Target, a DUF86 domain-containing protein from Actinomycetota: MVDEARVARLLRSVTDDLAVLRAEAAADRDRRADRLWLSGVKYLFVTAIEGCVDVAQHVCSSEGWGPPATNADALRLLGRHGFVDDEVAQRVARAVGFRNVLVHDYVEVDDEIVVARLGDLSDLEAFVAAVAARL

Starting antibody Fv, heavy and light variable domains: VH: EVKLVESGGDLVKPGGSLKLSCAASGFTLEDDWTSWVRQTPDKRLEWVATIPGRFGIKYYPDSVKGRFTISRDNAKNTLYLQIDSLKSEDTAIYFCARKFLVYYFDYWGQGTSVTVSS VL: DIVMTQSPATLSVTPGDRVSLSCRASQTVHKNLHWYQQKSHESPRLLIKFTSKLVSGIPSRFSGSGSGSDFTLSINSVEPEDVGVYYCQNKHSLITTFGGGTKLEIK

In silico complex, binder last:
């Protein structure tokens, strides 16, 4: 059985990260010039996506689905088993690839890709809403 | 047991200012999202402010932006609403409410009454 | 901003009646639509979250349905204690919006 209190805590952490990212999507030129700004944005994407993975891993473990072969597979399993809509699961599973680039190629990541992702948080927001609706 | 208790409502003149308080117990304000929602005399409900948990920015509808300020004292576990440049349309019962994430209000206080009259 | 339109404004019924309360959003809110009950001299109380999920402790005679922009709260056999005002609420982006309410009263 899914531990609803644990899932709610994970979703709150993700929601807090997304609230900051949404605010920073409106950042002006002077704020974006701050050396720490982009690093903070990258970090919050990492923690937000990791929170979504943690939810998926917990649900899979609790339901006996898997074990998933990868973190992205954990998210896809939620869609295959109907815990969330499959389209939502696939969208957030692709975000794991973005998280991996941020973690492994932090210095080399294309800043314009990060800024473009900041303009569209809908994949992560849809996942949070879909999981929250199951609580 | 989650409880929210509002206070500070009063009869005030247009153009004045008022600060409402909401004492929270059974949960820690900085761990959750909380809001102010008002009910006007015609029984309509209107959301007027939200403060997120530990991170993020405060949110307001355009109708009150610039006049209303939500704030929190974590040591006292108390939520505040500062209302400046009071208008007759601000006459309402003001509720403090806890949000589940960003979606719905799972706990409400009993409300505090604000009347703006000459 | 999303406009939430509730109808009817007032509904007068006899105990035991099956009733439906309508809420229409001006644009899609998917399933992010919640229902509250407010009895006289009380605070609002959450009845239904995410369109159709009944809150623990709420009587099973209450149910919710719909999707996108059209939503319904149903009471399959009205009790005298159900008198009050019913509100729908959505969140779109960072904006929270309530409907105007439907007053339920007993003839």

The site is mostly helical. Heavy-chain loops meet the stretch from target Leu11 to Ala23, while heavy CDR-H3 and the light chain meet the target's tail, from Ala129 to Leu135. Each chain is numbered sequentially. All structures and outcomes here are computed predictions of binding, and none has been measured. Each design is compared with its parent, the best design so far.

Does heavy Asp32Tyr cost us any predicted binding?

Result: No, it brings a large predicted gain and becomes the parent. This CDR-H1 position trades a salt bridge with target Arg12 for a hydrogen bond to it. Heavy Phe55 also gains contact with target Val20, while heavy Trp33 loses its hydrogen bond to target Asp16. Exposed salt bridges can be worth little, and a ring may cover the arginine better.

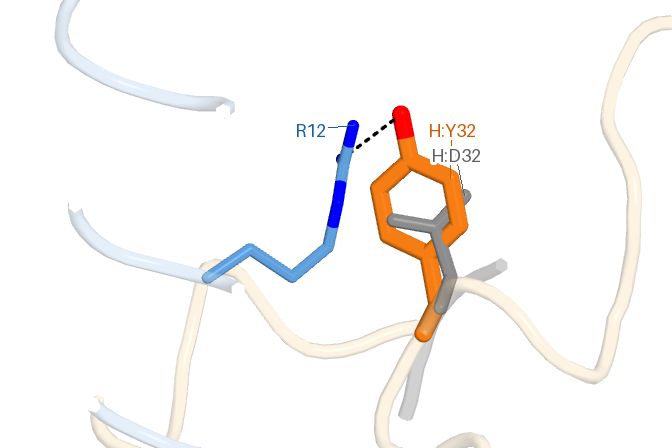
Heavy Asp32Tyr beside target Arg12, with the old side chain gray, the new one orange and the target blue. Each close-up shows one of several predicted models, with close polar atoms joined by dashes; the description keeps to bonds found in a majority of the models.

Should I worry that heavy Gly53Asn might wreck binding?

Result: Yes, binding is predicted to worsen. The CDR-H2 glycine has no steady target contact, and asparagine adds a hydrogen bond to target Asp16. That gain cannot explain the decline, but the loop may need glycine's small size or backbone freedom.

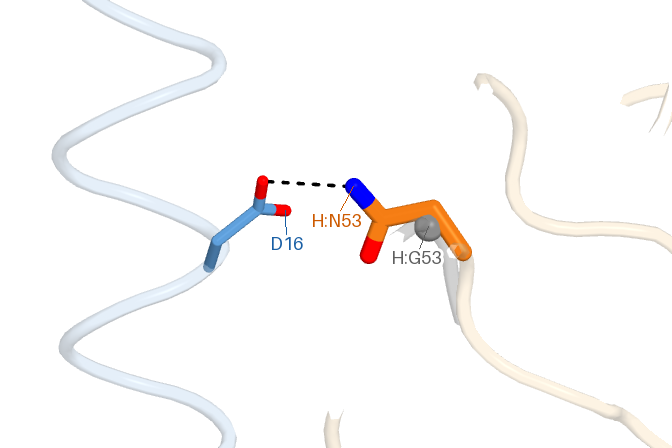
Heavy Gly53Asn with target Asp16.

Would ordering heavy Phe100Leu give me a better binder?

Result: No, a far worse one by prediction. The CDR-H3 phenylalanine rests against target Ala8, Ala132 and Leu135, linking both parts of the site. With leucine, the complex cannot be placed reliably. A smaller, branched side chain probably fails to span that gap.

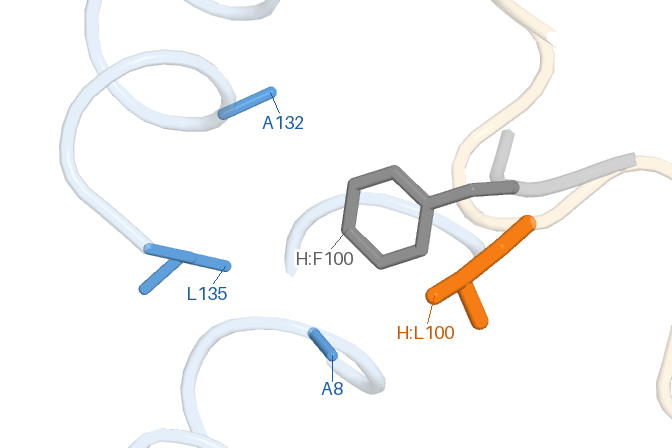
Heavy Phe100Leu with target Ala8, Ala132 and Leu135.

Is there a binding cost to heavy Tyr103Leu/light Ser93Lys?

Result: Yes, a large predicted loss. Heavy Tyr103 in CDR-H3 lies against target Ala129 and Ala132 and hydrogen-bonds to the Ala129 backbone, whereas light Ser93 in CDR-L3 has no steady contact. The mutant's binding arrangement is uncertain. Losing the ring and hydroxyl is the likelier cause, though the pair does not isolate it.

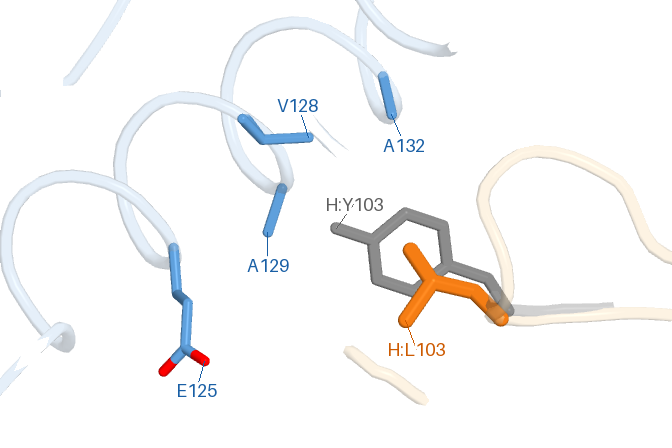
Heavy Tyr103Leu laid onto the parent's pose, with target Glu125, Val128, Ala129 and Ala132.

Is heavy Asp31Asn cause for concern?

Result: No, it seems to leave predicted binding alone, and the parent stays. Either side chain at this CDR-H1 position only grazes target Arg12, so the negative charge appears dispensable.

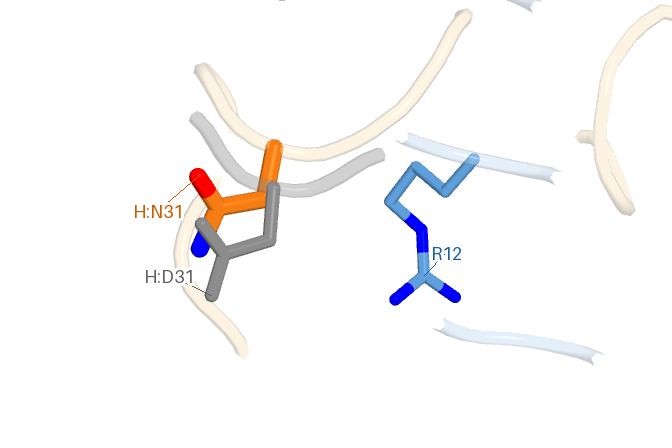
Heavy Asp31Asn with target Arg12.

Would light Asn32Arg/Leu94Phe be a better binder to order?

Result: No, it is predicted to be about equivalent and is not kept. In CDR-L1, asparagine has no steady contact, and arginine merely brushes target Glu125, Ala126 and Ala129. In CDR-L3, phenylalanine leans on target Arg22 as leucine does. Bringing a positive charge near a glutamate does not guarantee a salt bridge.

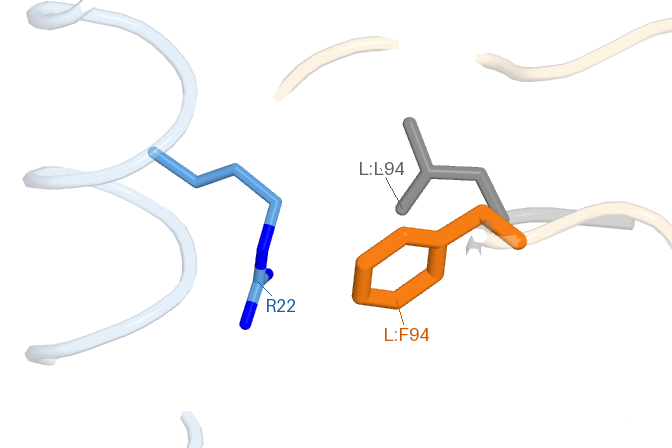
Light Leu94Phe with target Arg22.

Do we give up any binding with heavy Arg54Lys/light Ser93Lys?

Result: No, predicted binding holds, and the parent is unchanged. Neither position, in CDR-H2 or CDR-L3, touches the target steadily before or after. Tolerance of light Lys93 here strengthens the suspicion that heavy Tyr103Leu causes the earlier loss.

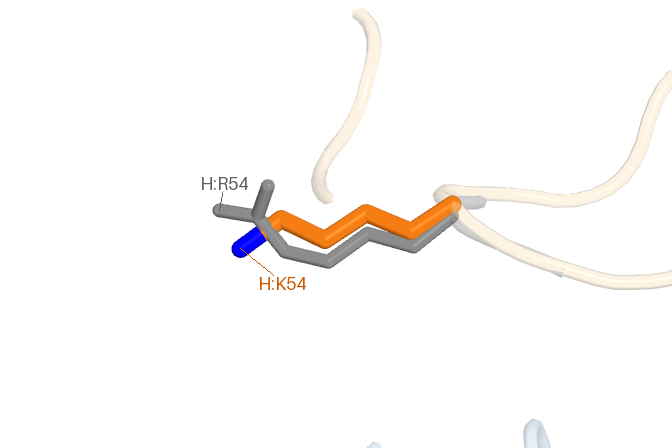
Heavy Arg54Lys, with no target residue close enough to draw.

Should I be nervous about light Leu94Phe on its own?

Result: No, predicted binding is about the same, so leucine stays. Both side chains lie against target Arg22, suggesting that either hydrophobic shape serves. Elsewhere, heavy Trp33 regains its hydrogen bond to target Asp16, and heavy Phe55 loses contact with target Val20.

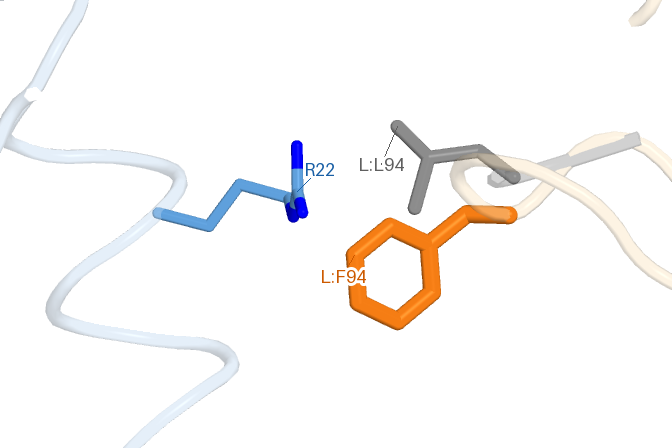
Light Leu94Phe, made alone, with target Arg22.

Would I get a better binder by ordering light Lys49Trp?

Result: No, it is expected to be far worse. This framework lysine hydrogen-bonds to the backbone of Leu135, the target's last residue. With tryptophan, no dependable pose emerges. The bulky ring may crowd a spot that a slender, flexible side chain reaches easily.

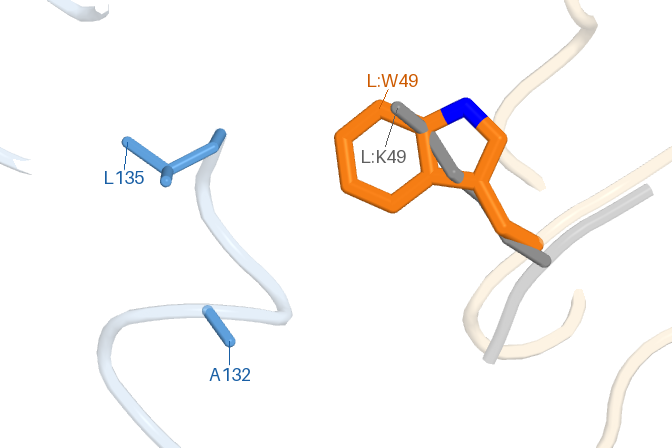
Light Lys49Trp with target Ala132 and Leu135.

Does light Phe50Tyr cost us anything?

Result: Yes, predicted binding drops. Both rings at this CDR-L2 position sit on target Ala132 and Ala133, so the contacts do not explain it. Possibly the hydroxyl sheds water without finding a partner on this nonpolar patch.

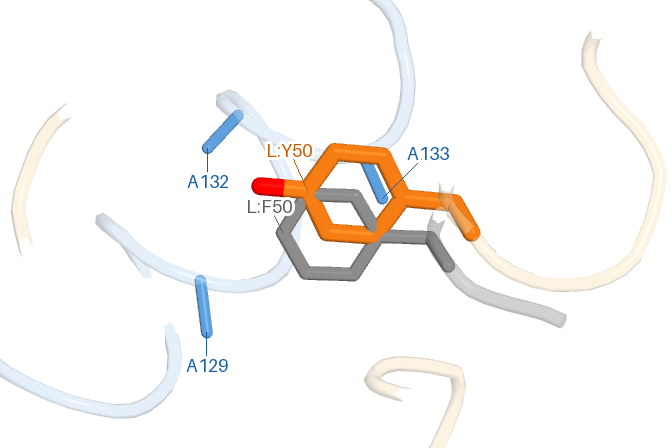
Light Phe50Tyr with target Ala129, Ala132 and Ala133.

I'm worried about heavy Arg54Lys/Leu101Trp. Should I be?

Result: Yes, binding is predicted to worsen sharply. Heavy Arg54 has no steady contact, but heavy Leu101 in CDR-H3 nestles against target Leu11 and Arg12. The mutant has no trustworthy pose. Since heavy Lys54 is tolerated in another pair, the likelier problem is a tryptophan too large to fit against the helix.

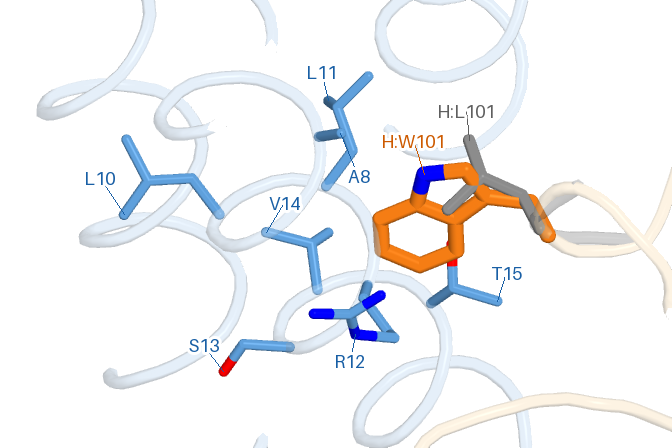
Heavy Leu101Trp laid onto the parent's pose, with target Ala8 and Leu10 through Thr15.

Would ordering heavy Pro52Thr/Phe55Tyr improve on what I have?

Result: Yes, it is predicted to be a far better binder and becomes the parent. Both mutations are in CDR-H2. Threonine lightly touches target Asp16 and Ala19, where proline has no steady contact. Tyrosine keeps phenylalanine's contact with target Val20, adds packing on Asp16 and hydrogen-bonds to Asp17.

Nearby, heavy Trp33 and the heavy Arg54 backbone gain hydrogen bonds to target Asp16, and heavy Tyr32 now packs against target Arg12. The hydroxyl suits this acidic patch, and removing proline may let the loop settle, but neither mutation can take sole credit.

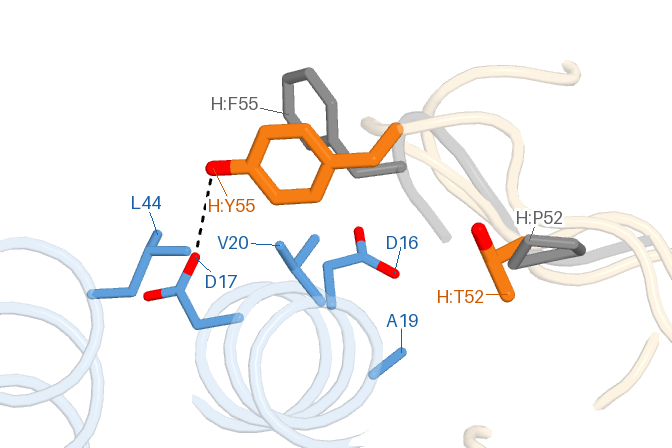
Heavy Pro52Thr/Phe55Tyr with target Asp16, Asp17, Ala19, Val20 and Leu44.

Does heavy Thr52Lys/Gly53His come at a cost in binding?

Result: Yes, the predicted loss is large. In the parent, both small residues skim target Asp16, and the threonine also skims Ala19. Their replacements leave the complex without a reliable pose. Lysine might seem a good match for aspartate, but there is probably too little room for this larger pair.

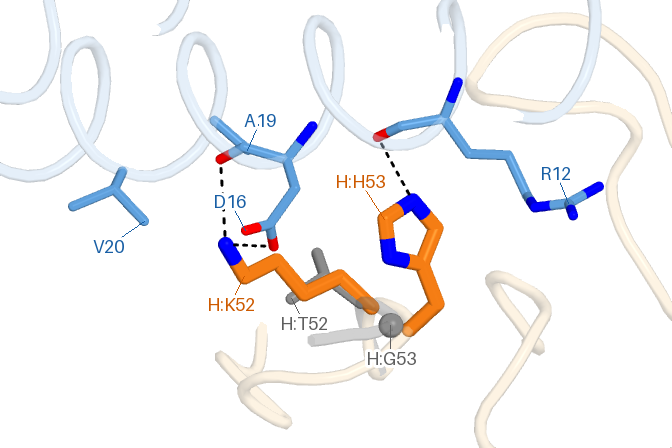
Heavy Thr52Lys/Gly53His with target Arg12, Asp16, Ala19 and Val20.

Should I fear for binding with heavy Tyr32Trp/Phe100Tyr?

Result: Yes, it is predicted to weaken. Heavy Trp32 still packs against target Arg12 but lacks the hydrogen bond. Heavy Tyr100 only grazes target Ala8 and Leu135, where phenylalanine packs against Ala132 and Leu135. Light Lys53 also loses its packing on Leu135. Either mutation could be responsible, and aromatic rings do not appear freely interchangeable here.

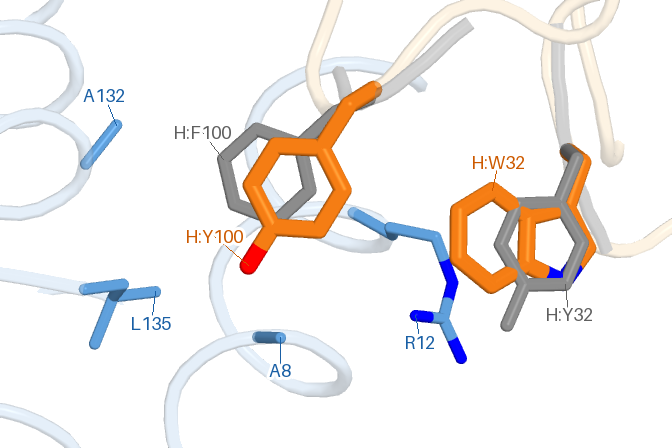
Heavy Tyr32Trp/Phe100Tyr with target Ala8, Arg12, Ala132 and Leu135.

Is heavy Ile57Val/light Lys49Tyr a better binder to order?

Result: No, it is modelled as worse. Valine in CDR-H2 keeps isoleucine's contacts with target Ala19 and Val20, and tyrosine keeps lysine's hydrogen bond to the target Leu135 backbone. The changes lie elsewhere. Heavy Leu101 and Val102 gain packing on target Ala132 and Thr15, respectively. However, heavy Tyr32 loses its hydrogen bond to target Arg12, heavy Phe100 its packing on Ala132, and light Lys53 its packing on Leu135. The interface may shift, through either mutation.

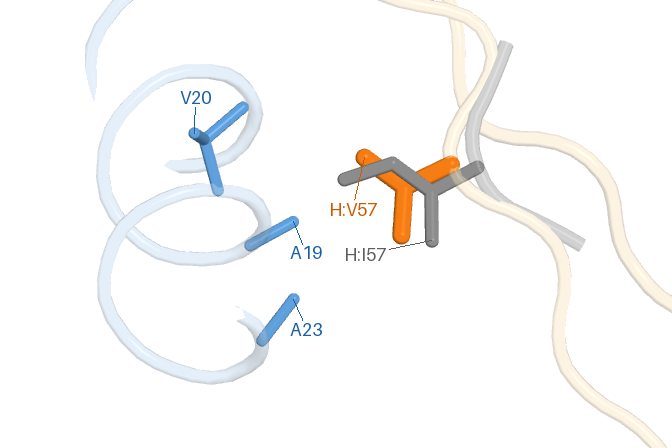
Heavy Ile57Val with target Ala19, Val20 and Ala23.

Would heavy Gly53Asn/Ile57Phe cost us binding?

Result: Yes, a great deal is predicted to be lost. Asparagine packs against target Asp16 and again hydrogen-bonds to it, while phenylalanine keeps target Val20 but loses Ala19. The backbones of heavy Asp31 and Arg54 lose hydrogen bonds to target Arg12 and Asp16, respectively, and heavy Trp33 comes off target Thr15. Added bulk may displace the loops. Gly53Asn is unfavorable alone in an earlier parent, so the phenylalanine's share is unclear.

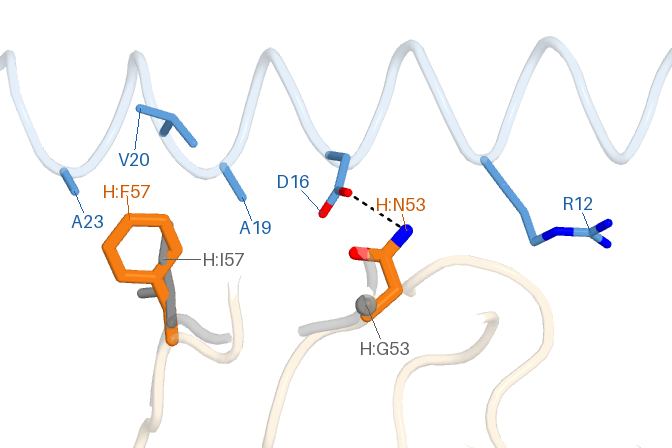
Heavy Gly53Asn/Ile57Phe with target Arg12, Asp16, Ala19, Val20 and Ala23.

Need I worry about heavy Trp33Ser?

Result: Yes, binding is predicted to worsen. The CDR-H1 tryptophan covers target Thr15 and Ala19 and hydrogen-bonds to Asp16. Serine makes no steady contact, probably because it is too short. Heavy Val102 picks up Thr15, but heavy Phe100 loses target Ala132.

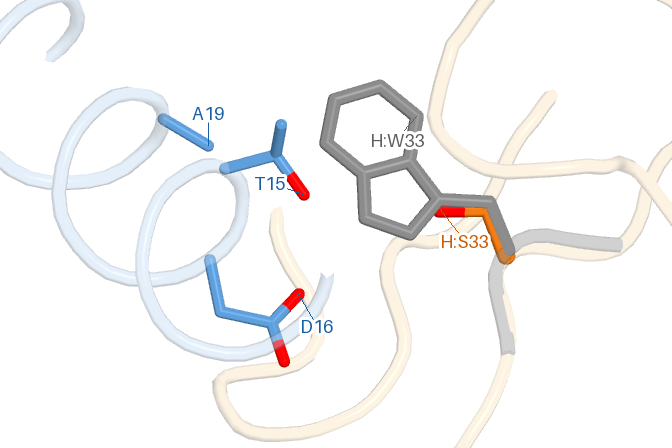
Heavy Trp33Ser with target Thr15, Asp16 and Ala19.

The best design carries heavy Asp32Tyr/Pro52Thr/Phe55Tyr and an unchanged light chain. It is predicted to bind far better than the starting antibody, with a confidently modelled interface.

Its sequence: VH: EVKLVESGGDLVKPGGSLKLSCAASGFTLEDYWTSWVRQTPDKRLEWVATITGRYGIKYYPDSVKGRFTISRDNAKNTLYLQIDSLKSEDTAIYFCARKFLVYYFDYWGQGTSVTVSS VL: DIVMTQSPATLSVTPGDRVSLSCRASQTVHKNLHWYQQKSHESPRLLIKFTSKLVSGIPSRFSGSGSGSDFTLSINSVEPEDVGVYYCQNKHSLITTFGGGTKLEIK

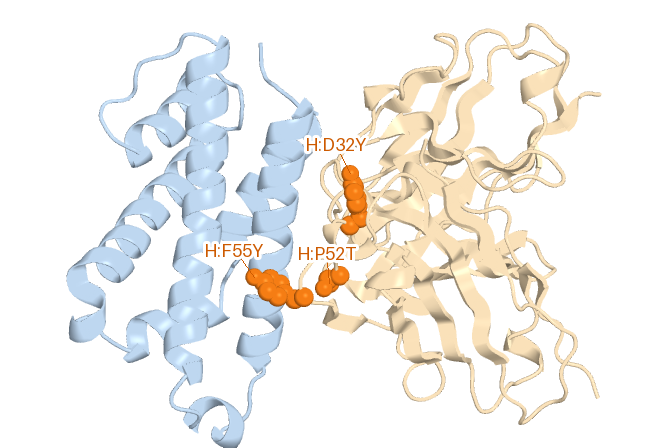
The whole final complex, with the target pale blue, the binder pale orange and side chains that differ from the start as orange spheres.

Along the helix bearing target Arg12, Asp16 and Asp17, the predictions favor aromatic side chains that both pack and hydrogen-bond: heavy Tyr32, Trp33 and Tyr55, the last together with Thr52. They also favor keeping glycine at heavy 53, with medium-sized hydrophobic residues at heavy Ile57, against target Ala19 and Val20, and heavy Leu101, against target Leu11 and Arg12.

At the target's tail, they favor plain phenyl rings at heavy Phe100 and light Phe50 on the nonpolar surface of Ala132, Ala133 and Leu135. Heavy Tyr103 and light Lys49 and Lys53 supply hydrogen bonds to the target backbone. Heavy 31 and 54 and light 32, 93 and 94 appear more tolerant, though the substitutions tried there bring no predicted gain.

The predictions argue against shrinking the interface rings, adding bulk at heavy 52, 53 and 101 or light 49, and adding hydroxyls that lack a partner, although several of these warnings rest on paired mutations. An extra hydrogen bond appears to help only when the residue making it also fits.